Recognition of a DUF1292 domain-containing protein by an antibody Fv

A surface that mixes aromatic rings with charges of both signs poses a problem for a binder, which must cover nonpolar groups without stranding their polar neighbours away from water. In this study an antibody Fv faced such a site on a DUF1292 domain-containing protein from Paenibacillus. All structures and binding outcomes were computer predictions, not measurements.

Target sequence: MIAYGGTELKELRFERMEARIEPRDEQWIDVEVRFRLADGSVPPEGFEELSALLICTHDGEIFDIVPQDEGRDCEFRFTESEKQQLRSFYEREVRHRIG

Starting Fv: VH: EVQLVESGAEVKKPGSSVKVSCKASGYSFTSSLLHWVRQAPGQGLEWMGGIVLEIGKTYYAQKFQGRVTITADESTSTAYMELSSLRSEDTAVYYCARFIPRKHYPSEVWGQGTTVTVSS VL: QSALTQPASVSGSLGQSVTISCTGTSSDVGRGVSVSWYQQHPGKAPNLMIYETNRISGVSNRFSGSKSGNTASLTISGLQAEDEADYYCSSLSRSLLWVFGGGTKLTVL

Binder residues are marked HC (heavy chain) or LC (light chain), and unmarked residues belong to the target. Numbering runs sequentially along each chain. Each step was made on the template, meaning the best design so far, and compared with it.

The first step, HC p.Ser32Gly, removed a CDR-H1 side chain that grazed Phe63 and Asp64. The prediction placed it above the starting design, and it became the template. Glycine also only grazed that pair, and LC Arg94 lost its salt bridge to Glu26. The contacts did not explain the gain, though added backbone freedom may have helped.

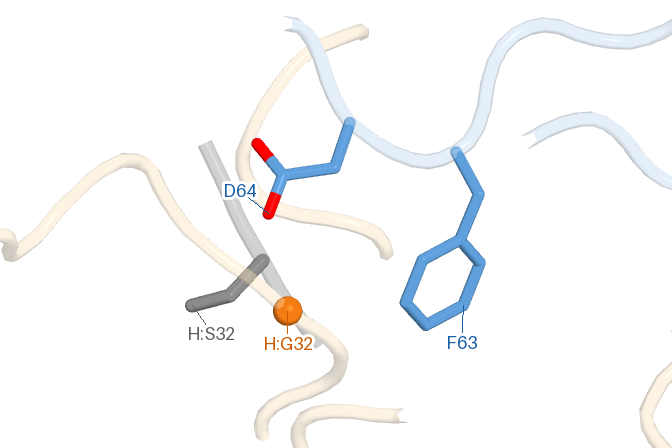
HC p.Ser32Gly beside Phe63 and Asp64, with the old residue gray, the new one orange and the target's residues blue. These views use one predicted model apiece and draw its polar contacts as dashes; the text goes by what most predictions agree on, which may be fewer bonds.

HC p.Tyr27Arg replaced a CDR-H1 tyrosine that lay against Tyr4 and made a backbone hydrogen bond to Arg77. Predicted binding persisted unchanged, and the template was kept. Arginine still met Tyr4 but lacked the hydrogen bond, which apparently mattered little.

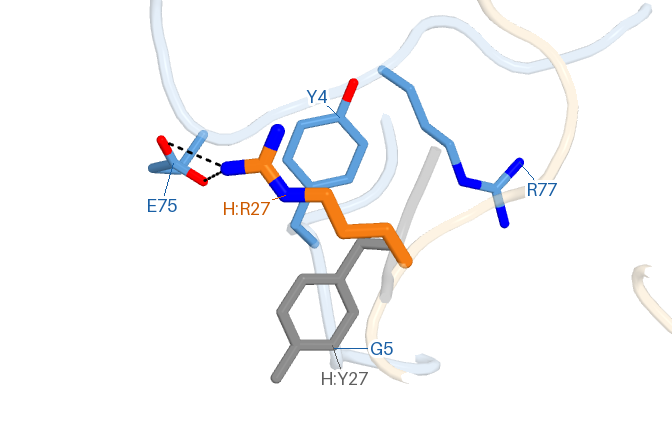
HC p.Tyr27Arg with Tyr4 and Arg77.

HC p.Leu33Ile altered a CDR-H1 leucine resting on Phe63. The variant was expected to engage the target as strongly as the template and was not retained. Isoleucine kept the contact, and LC Arg94 regained its salt bridge. Either aliphatic isomer seemed to suit the ring.

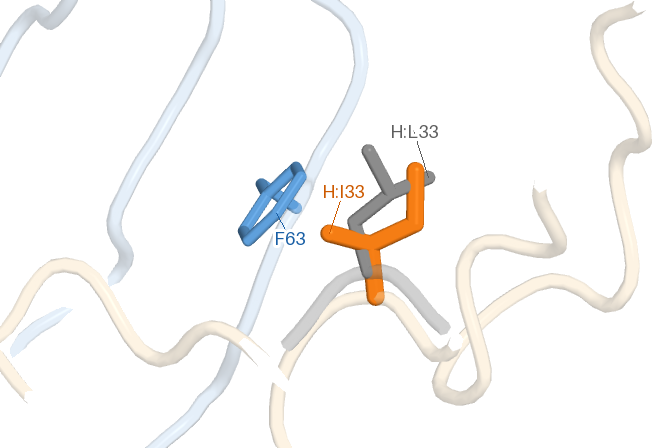
HC p.Leu33Ile beside Phe63.

HC p.Leu33Arg/LC p.Leu92Trp changed that same leucine and another, in CDR-L3, that leaned on Gln27. The computed call was weaker binding, and the pair was dropped. The Fv adopted a different pose, with HC Arg33 brushing Tyr4 and LC Trp92 hydrogen-bonding to Asp73. Charge at a nonpolar contact, added bulk, or both could have displaced it.

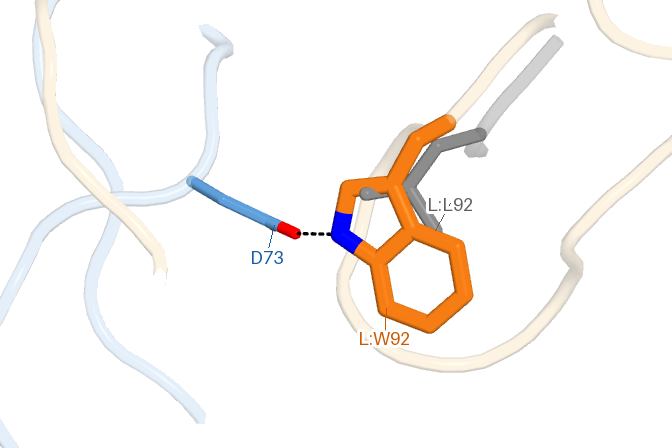
LC p.Leu92Trp near Asp73, with the old binder laid onto the new pose.

HC p.Pro101Val exchanged a CDR-H3 proline that touched Trp28 and Phe63 and made a backbone hydrogen bond to Arg24. Modelling ranked it above the template, which it replaced. Valine reached the target's Ile55 as well as both rings. Fuller nonpolar packing probably outweighed the loss of contacts with Arg24 and of the salt bridge from HC Arg102 to Asp73.

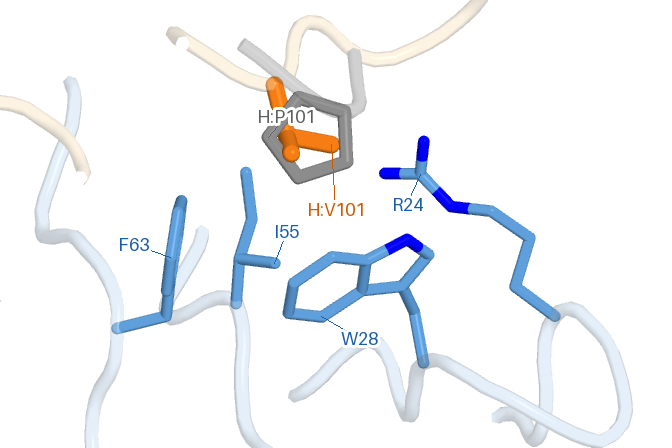
HC p.Pro101Val among Arg24, Trp28, Ile55 and Phe63.

HC p.Phe99Gly removed a CDR-H3 ring that lay against Phe63. Predicted binding deteriorated sharply, and the template stood. Glycine scarcely reached Phe63, and HC Val101 lost its contact with the target's Ile55, suggesting that the ring both covered the patch and supported its neighbour.

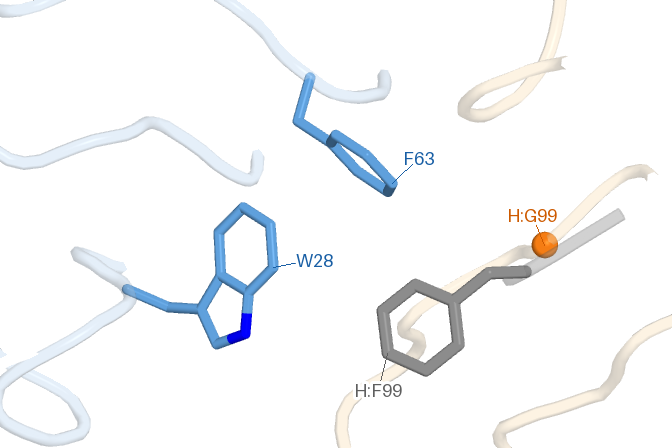
HC p.Phe99Gly with Trp28 and Phe63.

HC p.Thr30His/p.Lys57Arg replaced a CDR-H1 threonine hydrogen-bonded to Lys83 and a CDR-H2 lysine that skimmed Glu61. The variant was predicted to engage less strongly and was discarded. Histidine hydrogen-bonded to Arg77, while arginine formed a salt bridge with Glu61 but approached the like-charged Arg95. That repulsion, or packing lost by HC Ile55 and HC Val101, may have outweighed the new polar contacts.

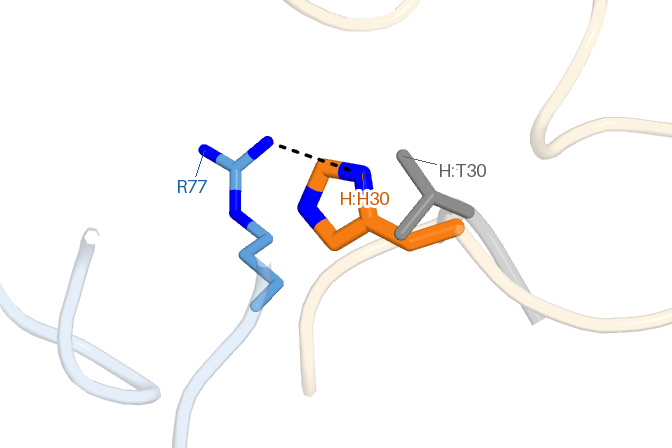
HC p.Thr30His near Arg77, with the old binder laid onto the new pose.

HC p.Glu54Ile/p.Pro106Val changed a CDR-H2 glutamate and a CDR-H3 proline. The glutamate touched Ile65 and formed salt bridges with Lys83 and Arg87 but lay close to Asp64, while the proline had no steady target contact. The computed call was stronger binding, and both mutations entered the template. Isoleucine fitted against Asp64, Ile65 and Lys83 and made a backbone hydrogen bond to Arg87, while HC Thr30 and HC Gly32 gained hydrogen bonds. Relief of repulsion from Asp64 was a plausible cause, although the valine, still without a partner, could have acted indirectly.

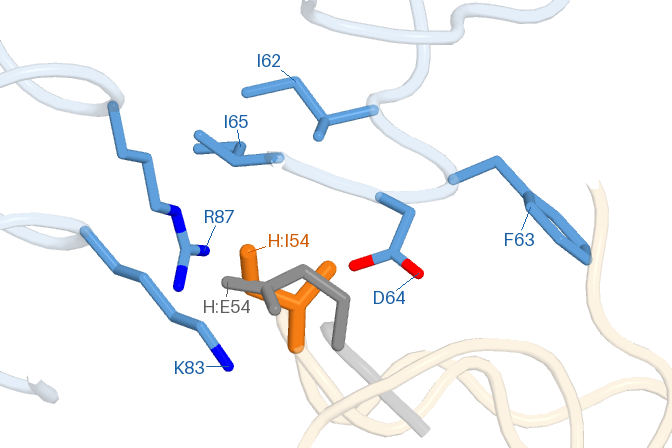
HC p.Glu54Ile among Asp64, Ile65, Lys83 and Arg87.

LC p.Arg31Asn neutralized a CDR-L1 arginine that by then only brushed Glu26. The prediction placed it level with the template, which was kept. Asparagine was equally peripheral, so the charge seemed to contribute little.

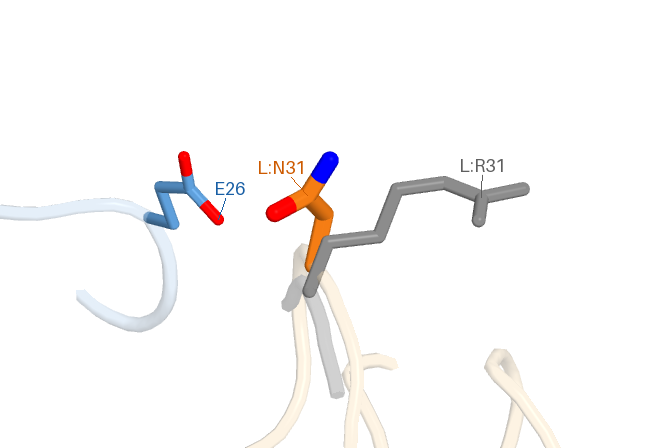
LC p.Arg31Asn beside Glu26.

HC p.Tyr105Ser/LC p.Arg31Gly trimmed a CDR-H3 tyrosine that grazed Asp73, together with the same arginine. Modelled binding held steady, and neither mutation was retained. Serine made no lasting contact, and glycine remained marginal to Glu26, consistent with both positions lying at the rim.

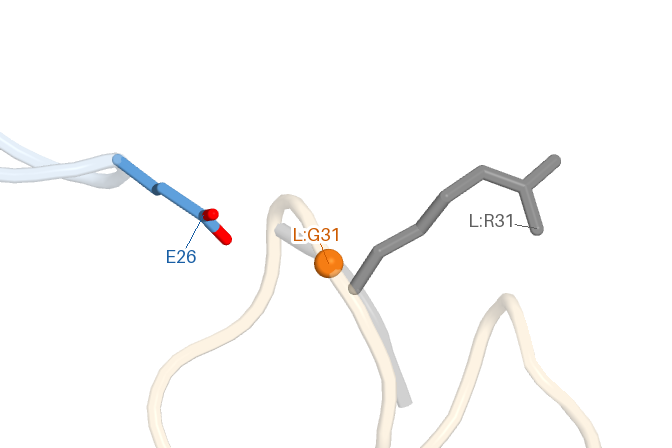
LC p.Arg31Gly beside Glu26.

LC p.Ser34Lys replaced a CDR-L1 serine hydrogen-bonded to Gln27. The variant was expected to engage about as strongly as the template and was set aside. Lysine lay along Gln27 and formed a salt bridge with Asp25, perhaps only repaying the lost hydrogen bond and the cost of desolvation.

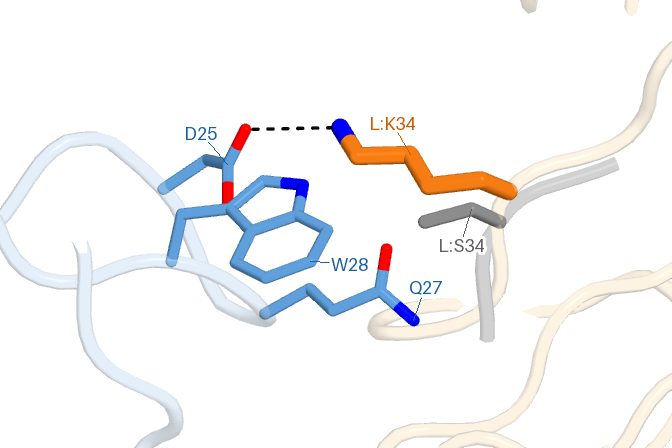
LC p.Ser34Lys with Asp25, Gln27 and Trp28.

HC p.Ser28Trp enlarged a CDR-H1 serine hydrogen-bonded to Lys83. The computed call was flat, leaving the template in place. The new indole found no steady partner, suggesting that the position had room to spare and that its hydrogen bond was dispensable.

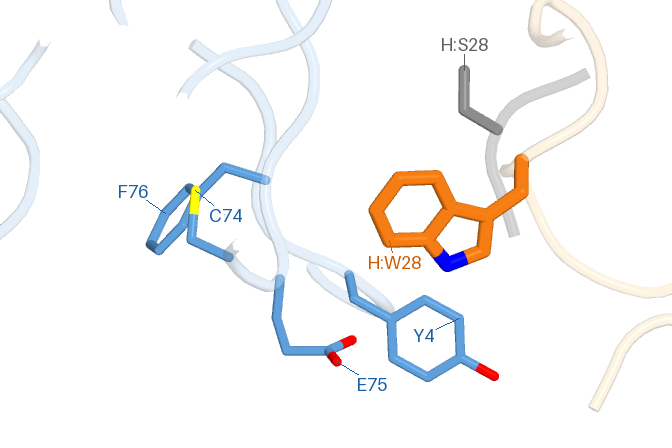
HC p.Ser28Trp with Tyr4, Cys74, Glu75 and Phe76, the old binder laid onto the new pose.

HC p.Ile54Asn put an amide where isoleucine had met Asp64, Ile65 and Lys83. Modelling ranked it alongside the template, which stayed. Asparagine kept the Ile65 contact and the backbone bond to Arg87, and added a further hydrogen bond to that arginine, while some contacts elsewhere lapsed. The position apparently did not require a hydrophobic residue.

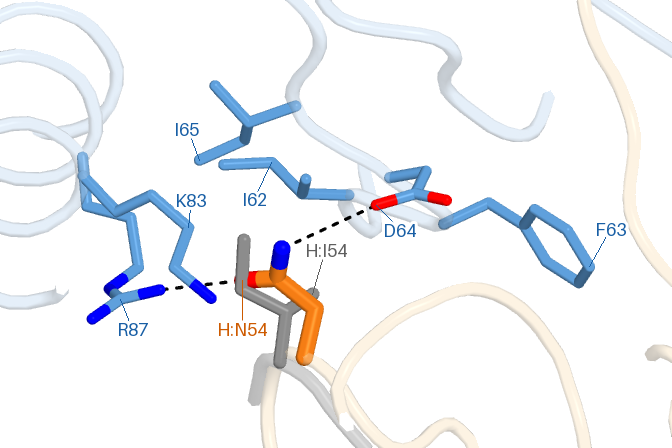
HC p.Ile54Asn among Asp64, Ile65, Lys83 and Arg87.

HC p.Ser31Tyr/p.Val101Asp replaced a CDR-H1 serine hydrogen-bonded to Asp64 and the valine covering the target's Trp28, Ile55 and Phe63. Predicted binding fell steeply, and the pair was rejected. Tyrosine lay against Tyr4, Asp64 and Val66. Aspartate paired with Arg24 and hydrogen-bonded to Trp28 but gave up Ile55 and Phe63. A carboxylate on this nonpolar patch was probably costly, although HC Thr30 also lost hydrogen bonds and the tyrosine may have shared the blame.

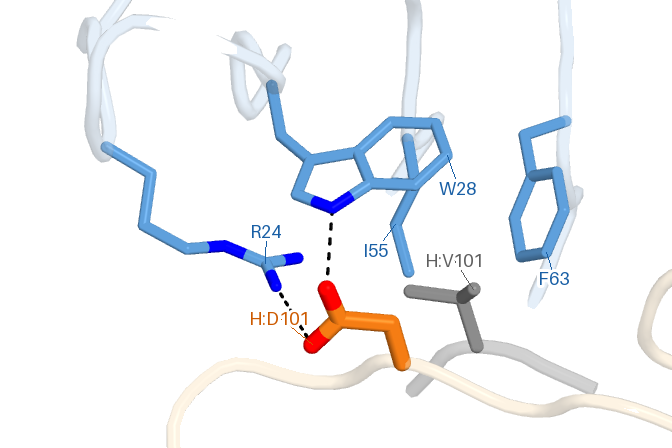
HC p.Val101Asp among Arg24, Trp28, Ile55 and Phe63.

HC p.Ile54Val shortened the isoleucine lying against Asp64, Ile65 and Lys83. The variant was predicted to engage as strongly as the template and was not adopted. Valine still touched Asp64 and Ile65 and made a backbone hydrogen bond to Lys83. HC Thr30 lost its hydrogen bonds, perhaps offset by new contacts such as a salt bridge from HC Glu74 to Arg77.

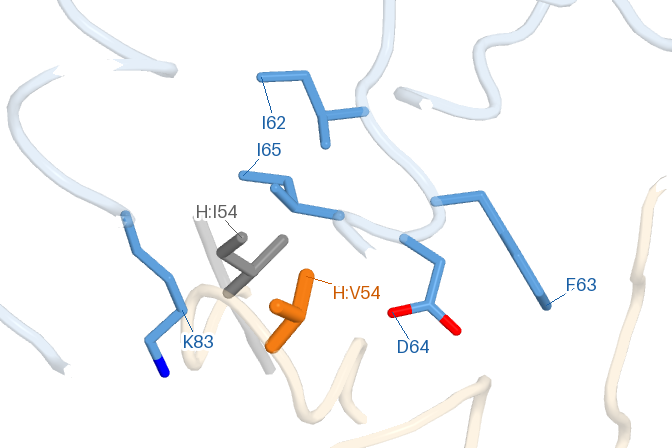
HC p.Ile54Val with Asp64, Ile65 and Lys83.

LC p.Tyr51Trp exchanged a framework tyrosine hydrogen-bonded to Trp28. The computed call was no change, and the template remained. The new ring had no stable target contact, implying that the hydroxyl's bond had been worth little.

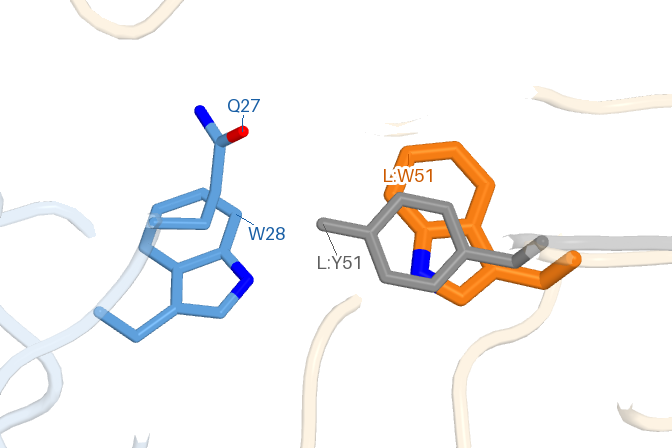
LC p.Tyr51Trp with Gln27 and Trp28.

HC p.Ile55Leu/p.Phe99Arg changed a CDR-H2 isoleucine touching Glu61, Ile62 and Arg87, along with the phenylalanine on Phe63. The prediction placed it below the template, which was kept. Leucine held Ile62 and Arg87 but not Glu61, arginine hardly reached Phe63, and HC Thr30 lost its hydrogen bonds. Loss of aromatic packing was the likeliest cause, as with glycine at HC position 99, though neither of these mutations was tried alone.

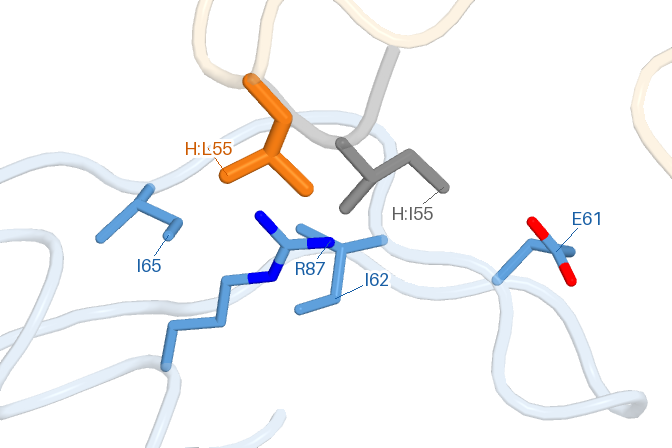
HC p.Ile55Leu among Glu61, Ile62, Ile65 and Arg87.

The best design overall carried HC p.Ser32Gly/p.Glu54Ile/p.Pro101Val/p.Pro106Val with an unchanged LC. It was predicted to bind far better than the starting Fv, through a confidently modelled interface.

Final Fv: VH: EVQLVESGAEVKKPGSSVKVSCKASGYSFTSGLLHWVRQAPGQGLEWMGGIVLIIGKTYYAQKFQGRVTITADESTSTAYMELSSLRSEDTAVYYCARFIVRKHYVSEVWGQGTTVTVSS VL: QSALTQPASVSGSLGQSVTISCTGTSSDVGRGVSVSWYQQHPGKAPNLMIYETNRISGVSNRFSGSKSGNTASLTISGLQAEDEADYYCSSLSRSLLWVFGGGTKLTVL

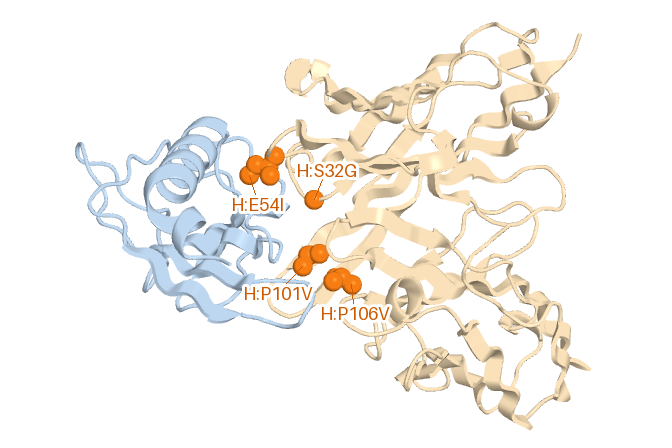
The whole final complex, with the target pale blue, the binder pale orange and the side chains that differ from the start as orange spheres.

The predictions chiefly favored nonpolar cover for the target's Trp28, Ile55 and Phe63. This came from an aromatic ring at HC 99, valine rather than proline at HC 101, and leucine or isoleucine at HC 33, flanked by HC Val52 and LC Leu96, which were never varied. Near Asp64 they favored glycine at HC 32 and apparently an uncharged residue at HC 54, where isoleucine, valine and asparagine served alike, always in the company of HC Val106. Mutations at HC 27, 28 and 105 and LC 31, 34 and 51 made little predicted difference. The changes to avoid were those that emptied the nonpolar centre or brought charge into it, and a new salt bridge was by itself no sign of stronger predicted binding.